Q: The target is holo-[acyl-carrier-protein] synthase from Streptococcus pneumoniae: MIVGHGIDIEELASIESAVTRHEGFAKRVLTAQEMERFTSLKGRRQIEYLAGRWSAKEAFSKAMGTGISKLGFQDLEVLNNERGAPYFSQAPFSGKIWLSISHTDQFVTASVILEENHES

The starting binder is a nanobody, numbered sequentially along its chain: EVQLVESGGGLVQPGRSLTLSCAASGFTFSDAYMGWYRQAPGKQRELVAAIGIIATNYADSVKGRFTISRDNAKNSIYLQMNSLRPEDTALYYCARDEILSPDDFDDVWGQGTQVTVSS

The predicted pose of the binder on its target:
């Protein structure tokens, strides 16, 4: 049973500006494991990665109905599976979490669907 | 409105223990991402420990010695500091971490409680 849905869209320029203006921005948004991936990337790919994780975590918070200000970014972790698809490896939700991230040259968007575990 | 009040600081000898407390009010505490930061004279403020709903994070310098915990019934977080060292001497702040947007941060800080570790 679907119990939540959230979507977020962000400008890549806004994320790039935040990283440039605030030394600790990426570290506050990303877990240690996400930071390893972030620091291994360069240029536009690095900003796209961070923007994707930001957008995914925002979409999750919206799907939970708690709003942005109520959930810490460190309670959420988004990794890639063997096929390269993003997924939540850590989140305060015990059911299924469906995640999709897409981007253009200017924007990133994420969609999250929360599904309760089977009842059987 | 939003308030964070630290307590429990003091002067202690190296190797001893101390527990810091932070009482929070003015927001929904149970979902908040909370932390302890410290600032020594002439240094930048640094994260010591943080706690969310399921995550805990520690600075490398305190792992194994410090433990953060929360009590949602009392709207409080705690920092148990064991095996204290002179380099742990600092003003310790309780904080609620919040990023509203990439350009809009709404962090709240307490006034701080002094911890001094000295012979």

A: All the structures and binding effects discussed here are computed predictions, not measurements.

Q: Is the binder's Ile54Asn variant worth pursuing for binding?

A: No, it is predicted to bind far worse than the starting design, which remains the running best. Ile54, in the CDR2 loop, makes a backbone hydrogen bond to target Asp75 and rests against target Asp75, Gln90, Ala91 and Pro92. With asparagine, the binder has no reliable placement on the target. The two side chains are similar in size, so this patch probably prefers a nonpolar partner.

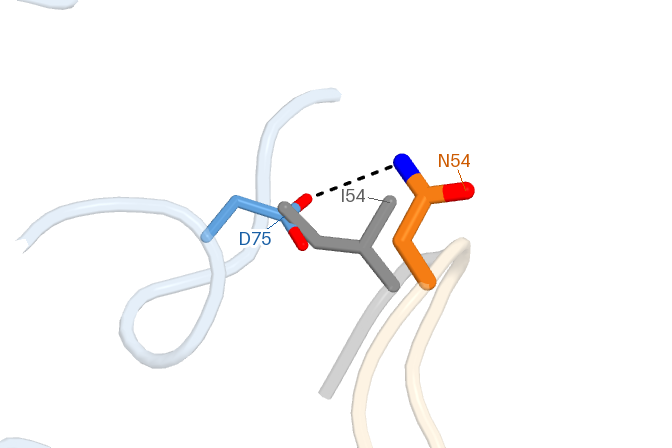
Ile54Asn, with the old binder overlaid on the new pose, shows the old side chain in gray, the new one in orange and target Asp75 in blue. Here and below, any dashes link polar atoms that lie close in one sampled model; the text counts only contacts that most of the models share.

Q: Were the binder to carry Phe105Gln, how would it fare relative to the running best?

A: Far worse, by prediction, so phenylalanine stays. Its ring, in CDR3, lies against target His22, Phe25 and Arg28, and with glutamine the bound arrangement becomes uncertain. A flexible amide is presumably a poor substitute for a flat ring beside two aromatic residues and an arginine.

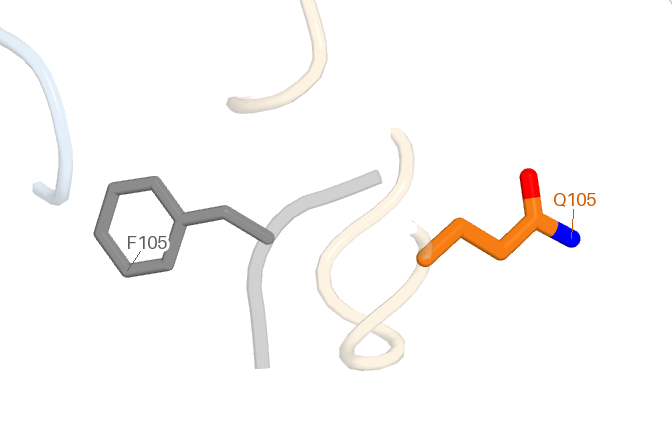
Phe105Gln is shown with the old binder overlaid on the new pose and no target residue near enough to draw.

Q: How does Ile53Lys compare with the running best in affinity?

A: Its predicted affinity falls far short, and it is dropped. Ile53 in CDR2 makes a backbone hydrogen bond to target Asp75 and leans on target Pro92. The lysine variant cannot be placed with confidence. Although a positive charge near an aspartate looks attractive, the compact nonpolar side chain may be what seats this loop.

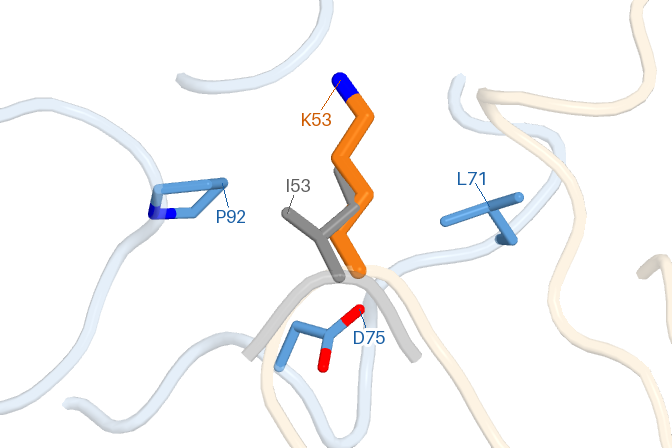
Ile53Lys is shown with target Leu71, Asp75 and Pro92.

Q: How would binding shift if the binder took on Ile54Ser?

A: It is expected to weaken greatly, so Ile54 stays. As with asparagine, no dependable bound structure emerges. Serine is small and polar, and probably cannot cover the target surface around Gln90, Ala91 and Pro92 as isoleucine does.

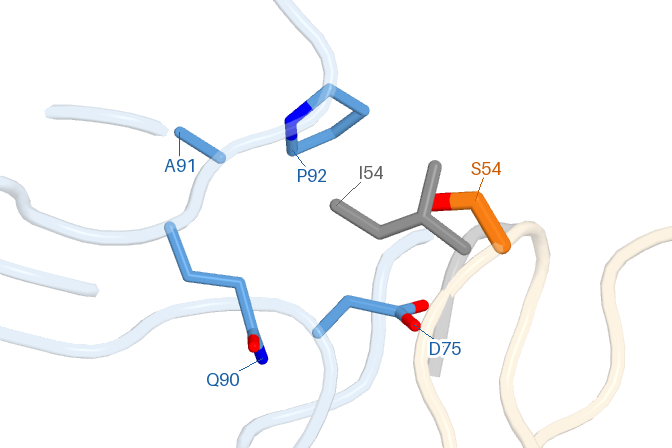
Ile54Ser is shown with target Asp75, Gln90, Ala91 and Pro92.

Q: What is the effect of Ile54Val/Ile99Leu/Leu100Arg on affinity?

A: Computed affinity decreases, and the set is not kept. Val54 retains the backbone bond to target Asp75 but loses target Ala91. In CDR3, Leu99 keeps target Phe25, Trp54 and Phe73 but loses Arg28, while Arg100, like the leucine before it, only grazes the target. The binder's Tyr33, Ala55 and Pro102 also lose contacts. Looser packing may be the cause, but no single mutation can be blamed.

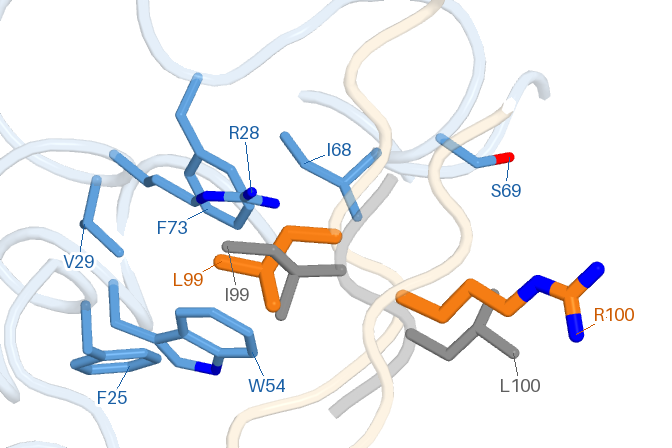
Ile99Leu/Leu100Arg is shown with target Phe25, Arg28, Trp54, Ile68, Ser69 and Phe73.

Q: How would you describe the impact of Ala32Gln on binding?

A: Negative in the prediction, so alanine stays. This CDR1 residue only brushes target Lys70, and glutamine adds just a faint touch of target Ser69. Hydrogen bonds appear elsewhere, including one from binder Asn57 to target Gln74, but binder Ile99 loses target Phe73. The larger side chain may shift the loops unfavorably, though the contacts leave the cause unclear.

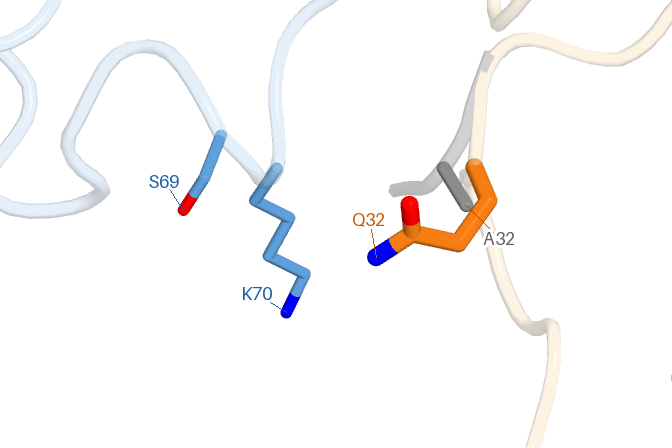
Ala32Gln is shown with target Ser69 and Lys70.

Q: Is Asn57Lys/Glu98Ser/Phe105Glu worth pursuing?

A: No, its modelled binding is far worse, and the starting design stands. Beforehand, binder Asn57 skims target Gln74, Glu98 rests on target Ser69, and Phe105 covers target His22, Phe25 and Arg28. Afterward there is no trustworthy pose. Losing the ring could be enough, given Phe105Gln, but this trial does not separate the mutations.

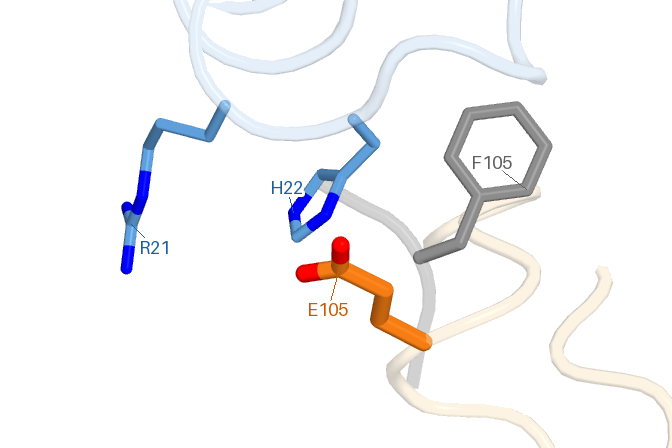
Phe105Glu is shown with target Arg21 and His22, the old binder overlaid on the new pose.

Q: With Asp31Ile, how would the binder fare against the target?

A: It is predicted to fare far better, and it becomes the running best. Asp31 in CDR1 lies against target Lys70, whereas isoleucine settles against target Thr66, Ser69 and Leu71. Binder Thr28 gains a hydrogen bond to target Ser69, Ile99 gains a backbone hydrogen bond to target Lys70, and Ile53 now presses on target Asp75. An uncharged residue here seems to let the binder sit more snugly along this target loop.

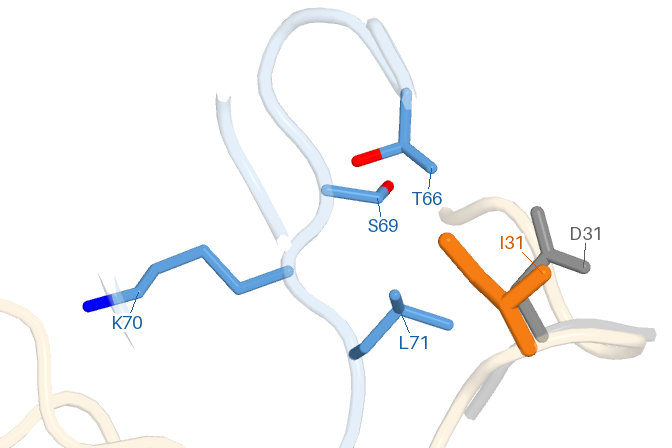
Asp31Ile is shown with target Thr66, Ser69, Lys70 and Leu71.

Q: How does adding Glu98Asn compare with that running best?

A: It matches it closely in predicted affinity and is not carried forward. Binder Glu98 now only skirts target Arg28, Ile68 and Lys70, and asparagine is similarly peripheral. Binder Asp103 gains a salt bridge to target Arg21, while some packing is lost elsewhere. The negative charge at position 98 appears dispensable.

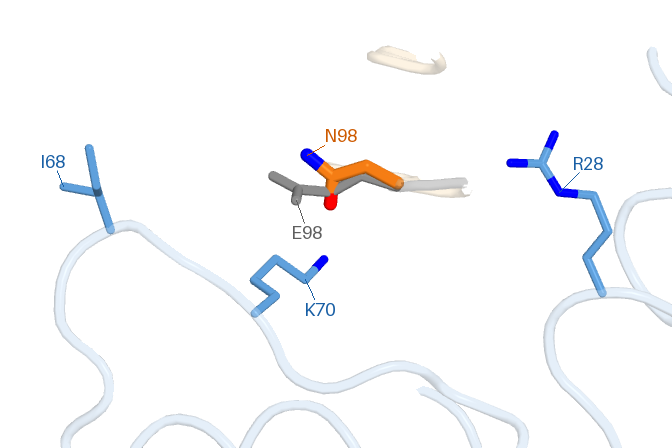
Glu98Asn is shown with target Arg28, Ile68 and Lys70.

Q: How would binding shift with Ile54Val alone?

A: It is not expected to shift, and Ile54 stays. Valine preserves the backbone bond to target Asp75 and the packing on Asp75 and Gln90, trading target Ala91 for Pro92. A few contacts slip elsewhere without evident cost. Unlike asparagine and serine, valine is nonpolar, which probably explains the tolerance.

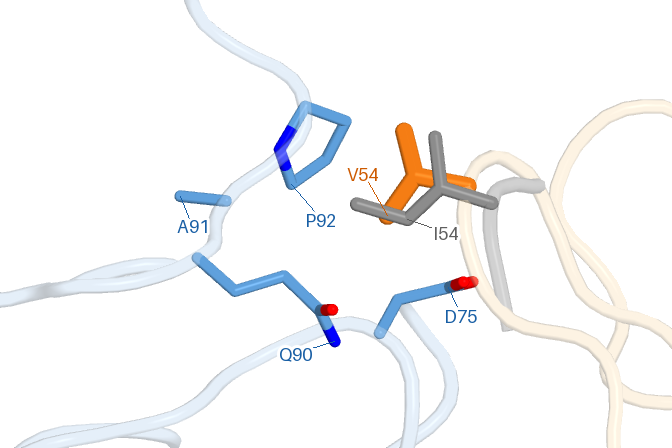
Ile54Val is shown with target Asp75, Gln90, Ala91 and Pro92.

Q: What does Ser101Phe do to affinity?

A: Predicted affinity decreases sharply, so it is discarded. Ser101 in CDR3 hardly reaches target Trp54, while phenylalanine presses against target Ser14, Ile15, Phe25 and Trp54. However, binder Thr28 loses its bond to target Ser69, and binder Ile53 and Ile54 lose their packing on target Asp75. The bulky ring may gain its own contacts by levering the other loops out of position.

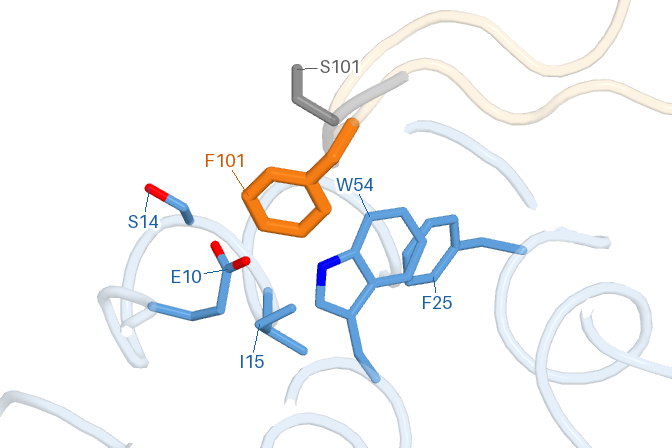
Ser101Phe is shown with target Glu10, Ser14, Ile15, Phe25 and Trp54.

Q: What impact does Ile99Leu/Leu100Arg/Ser101Gly have on binding?

A: A negligible one, as modelled, so the running best is unchanged. Leu99 keeps target Phe25 and Trp54 but loses Arg28 and Phe73. Arg100 lacks the backbone bond that Leu100 makes to target Lys70, and Gly101, like serine, scarcely meets target Trp54. Meanwhile binder Asp103 gains a salt bridge to target Arg21 and a hydrogen bond to target His22. The gains and losses may cancel.

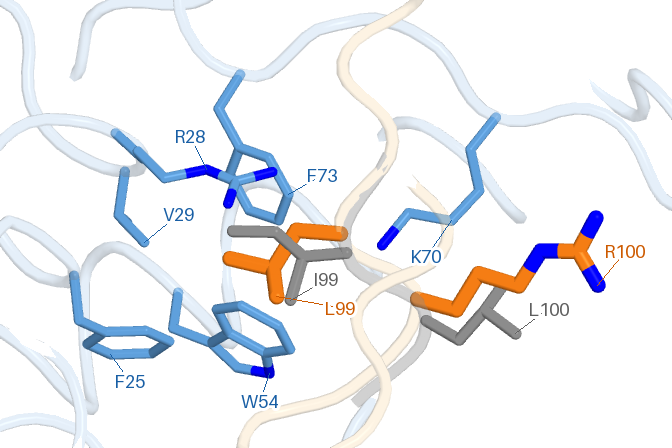
Ile99Leu/Leu100Arg is shown with target Phe25, Arg28, Trp54, Lys70 and Phe73.

Q: Is Ile54Leu worth pursuing?

A: Not for binding, which is predicted to be about the same, so isoleucine remains. Leucine holds the backbone bond to target Asp75, while its packing moves from target Asp75, Gln90 and Ala91 to Ala91 and Pro92. This patch seems to care more about aliphatic character than exact shape.

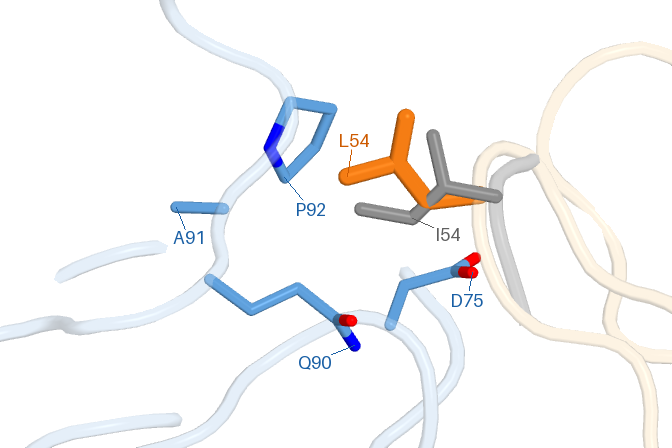
Ile54Leu is shown with target Asp75, Gln90, Ala91 and Pro92.

Q: Were the binder to carry Tyr33Arg/Ile54Leu/Asp103Asn, how would it fare?

A: Far worse than the running best, by prediction, and none is kept. In CDR1, Tyr33 covers target Gly72 and Gln74, but arginine keeps only Gln74. Leu54 retains its backbone bond to target Asp75. Asn103 in CDR3 replaces a light touch on target Arg21 with hydrogen bonds to target Ser17, Arg21 and the backbone of Ser14 and Ala18. Yet binder Thr28 loses its bond to target Ser69, and Ile31 loses target Leu71. Since Ile54Leu alone is neutral, suspicion falls on the other two mutations or on the combination.

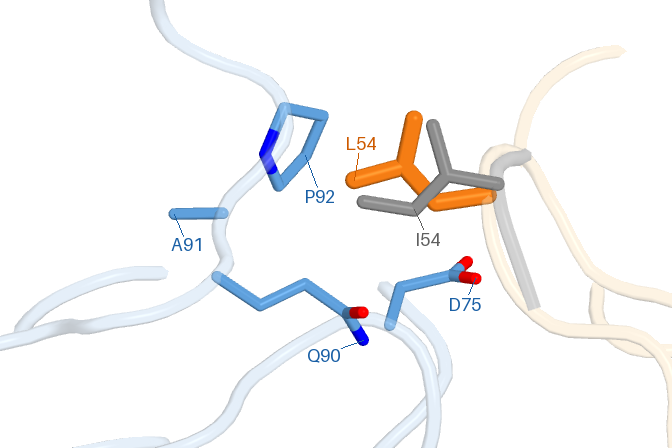
The Ile54Leu mutation of this trial is shown with target Asp75, Gln90, Ala91 and Pro92.

Q: How does Ile99Leu by itself compare with the running best?

A: It falls slightly short in computed affinity, so Ile99 stays. Isoleucine nestles among target Phe25, Arg28, Trp54 and Phe73. Leucine loses Phe25 but keeps the others, along with the backbone bond to target Lys70. Isoleucine's branching may fit this largely aromatic pocket a little better.

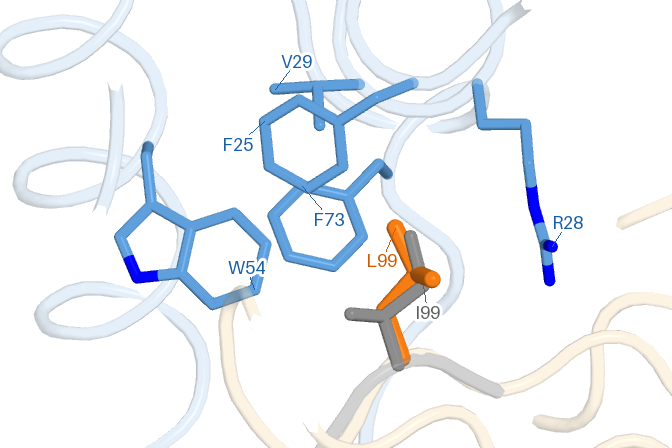
Ile99Leu is shown with target Phe25, Arg28, Val29, Trp54 and Phe73.

Q: How would binding shift if the binder took on Ile31Asn?

A: No real shift is predicted, and Ile31 is retained. Asparagine still lies against target Thr66 and Leu71, although both it and binder Thr28 lose their hold on target Ser69. Because a polar residue serves about as well, the gain from Asp31Ile probably owes more to removing the charge or reaching Thr66 and Leu71 than to hydrophobicity.

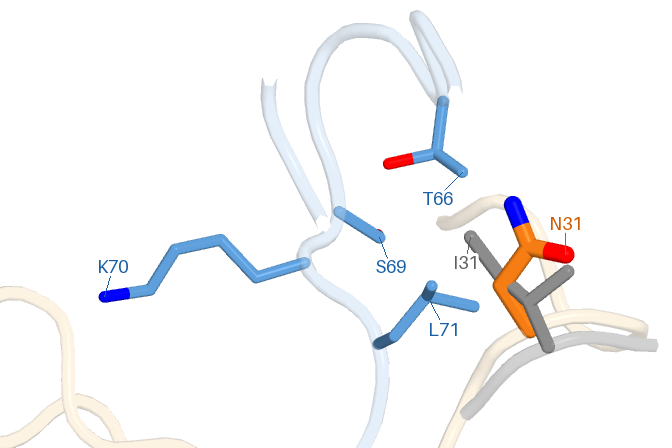
Ile31Asn is shown with target Thr66, Ser69, Lys70 and Leu71.

Q: What is the effect of Asp97Glu/Leu100Arg/Ser101Gly on affinity?

A: Predicted affinity increases slightly, making this the running best. In CDR3, Asp97 forms a salt bridge with target Arg28 in the starting design but hardly reaches it once Ile31 is present. Glu97 restores that bridge, plausibly through its extra length. Arg100 keeps the backbone bond to target Lys70, though binder Ile99 loses its own, and Gly101 remains at the edge of target Trp54. The bridge is a reasonable explanation, but no variant isolates it.

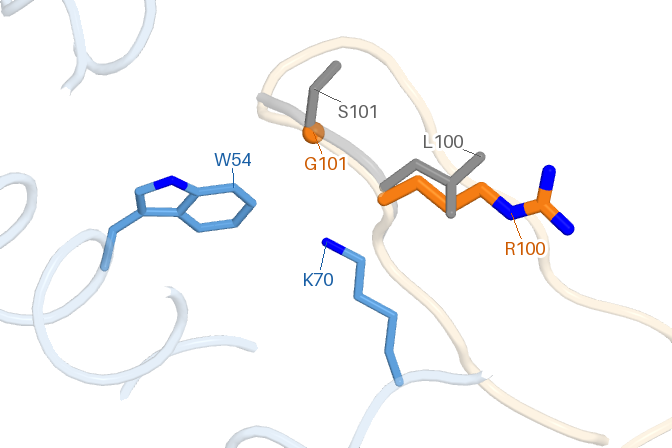
Leu100Arg/Ser101Gly is shown with target Trp54 and Lys70.

Q: How would you describe the impact of Glu98Leu?

A: Positive for predicted binding, and it becomes the running best. Both side chains lie against target Lys70. With leucine, binder Ile99 regains its backbone bond to that lysine, and binder Arg100 hydrogen-bonds to the backbone of target Ile68. Removing the charge with asparagine is neutral in an earlier design, so leucine may help by matching the lysine's hydrocarbon stem and settling the loop.

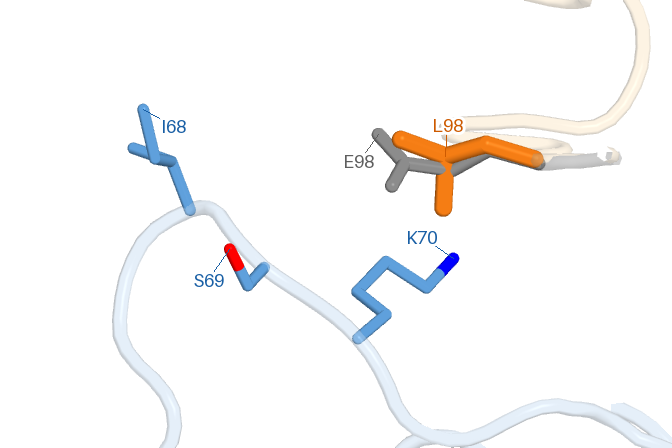
Glu98Leu is shown with target Ile68, Ser69 and Lys70.

Q: Which design is best overall?

A: The one carrying Asp31Ile/Asp97Glu/Glu98Leu/Leu100Arg/Ser101Gly, which has a confidently modelled interface and is predicted to bind far better than the start. Its sequence is: EVQLVESGGGLVQPGRSLTLSCAASGFTFSIAYMGWYRQAPGKQRELVAAIGIIATNYADSVKGRFTISRDNAKNSIYLQMNSLRPEDTALYYCARELIRGPDDFDDVWGQGTQVTVSS

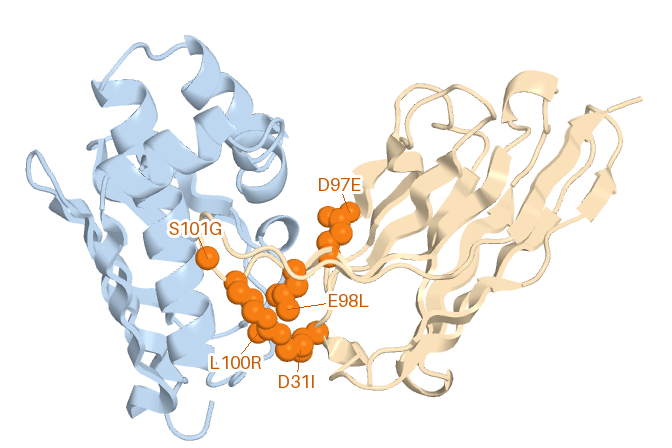
The whole final complex shows the target in pale blue, the binder in pale orange and the side chains that differ from the start as orange spheres.

Q: What does this target want from a binder?

A: The predictions favor nonpolar anchors in two loops. In CDR2, binder positions 53 to 55 make backbone hydrogen bonds to target Asp75, with isoleucine at 53 and isoleucine, valine or leucine at 54 facing target Gln90 to Pro92. In CDR3, binder Ile99, Pro102 and Phe105 cover the target's helical surface around Ile15, His22, Phe25, Trp54 and Phe73. Acidic residues border them, with binder Glu97 and Asp107 paired with target Arg28, and Asp103 with target Arg21, though none is tested alone.

Along the target loop from Thr66 to Leu71, the predictions favor an uncharged residue at binder position 31, either isoleucine or asparagine, and leucine at 98. They favor keeping binder positions 32 and 101 small. They disfavor lysine at 53, polar residues at 54 or 105, and added bulk that makes new local contacts at the expense of those in the other loops.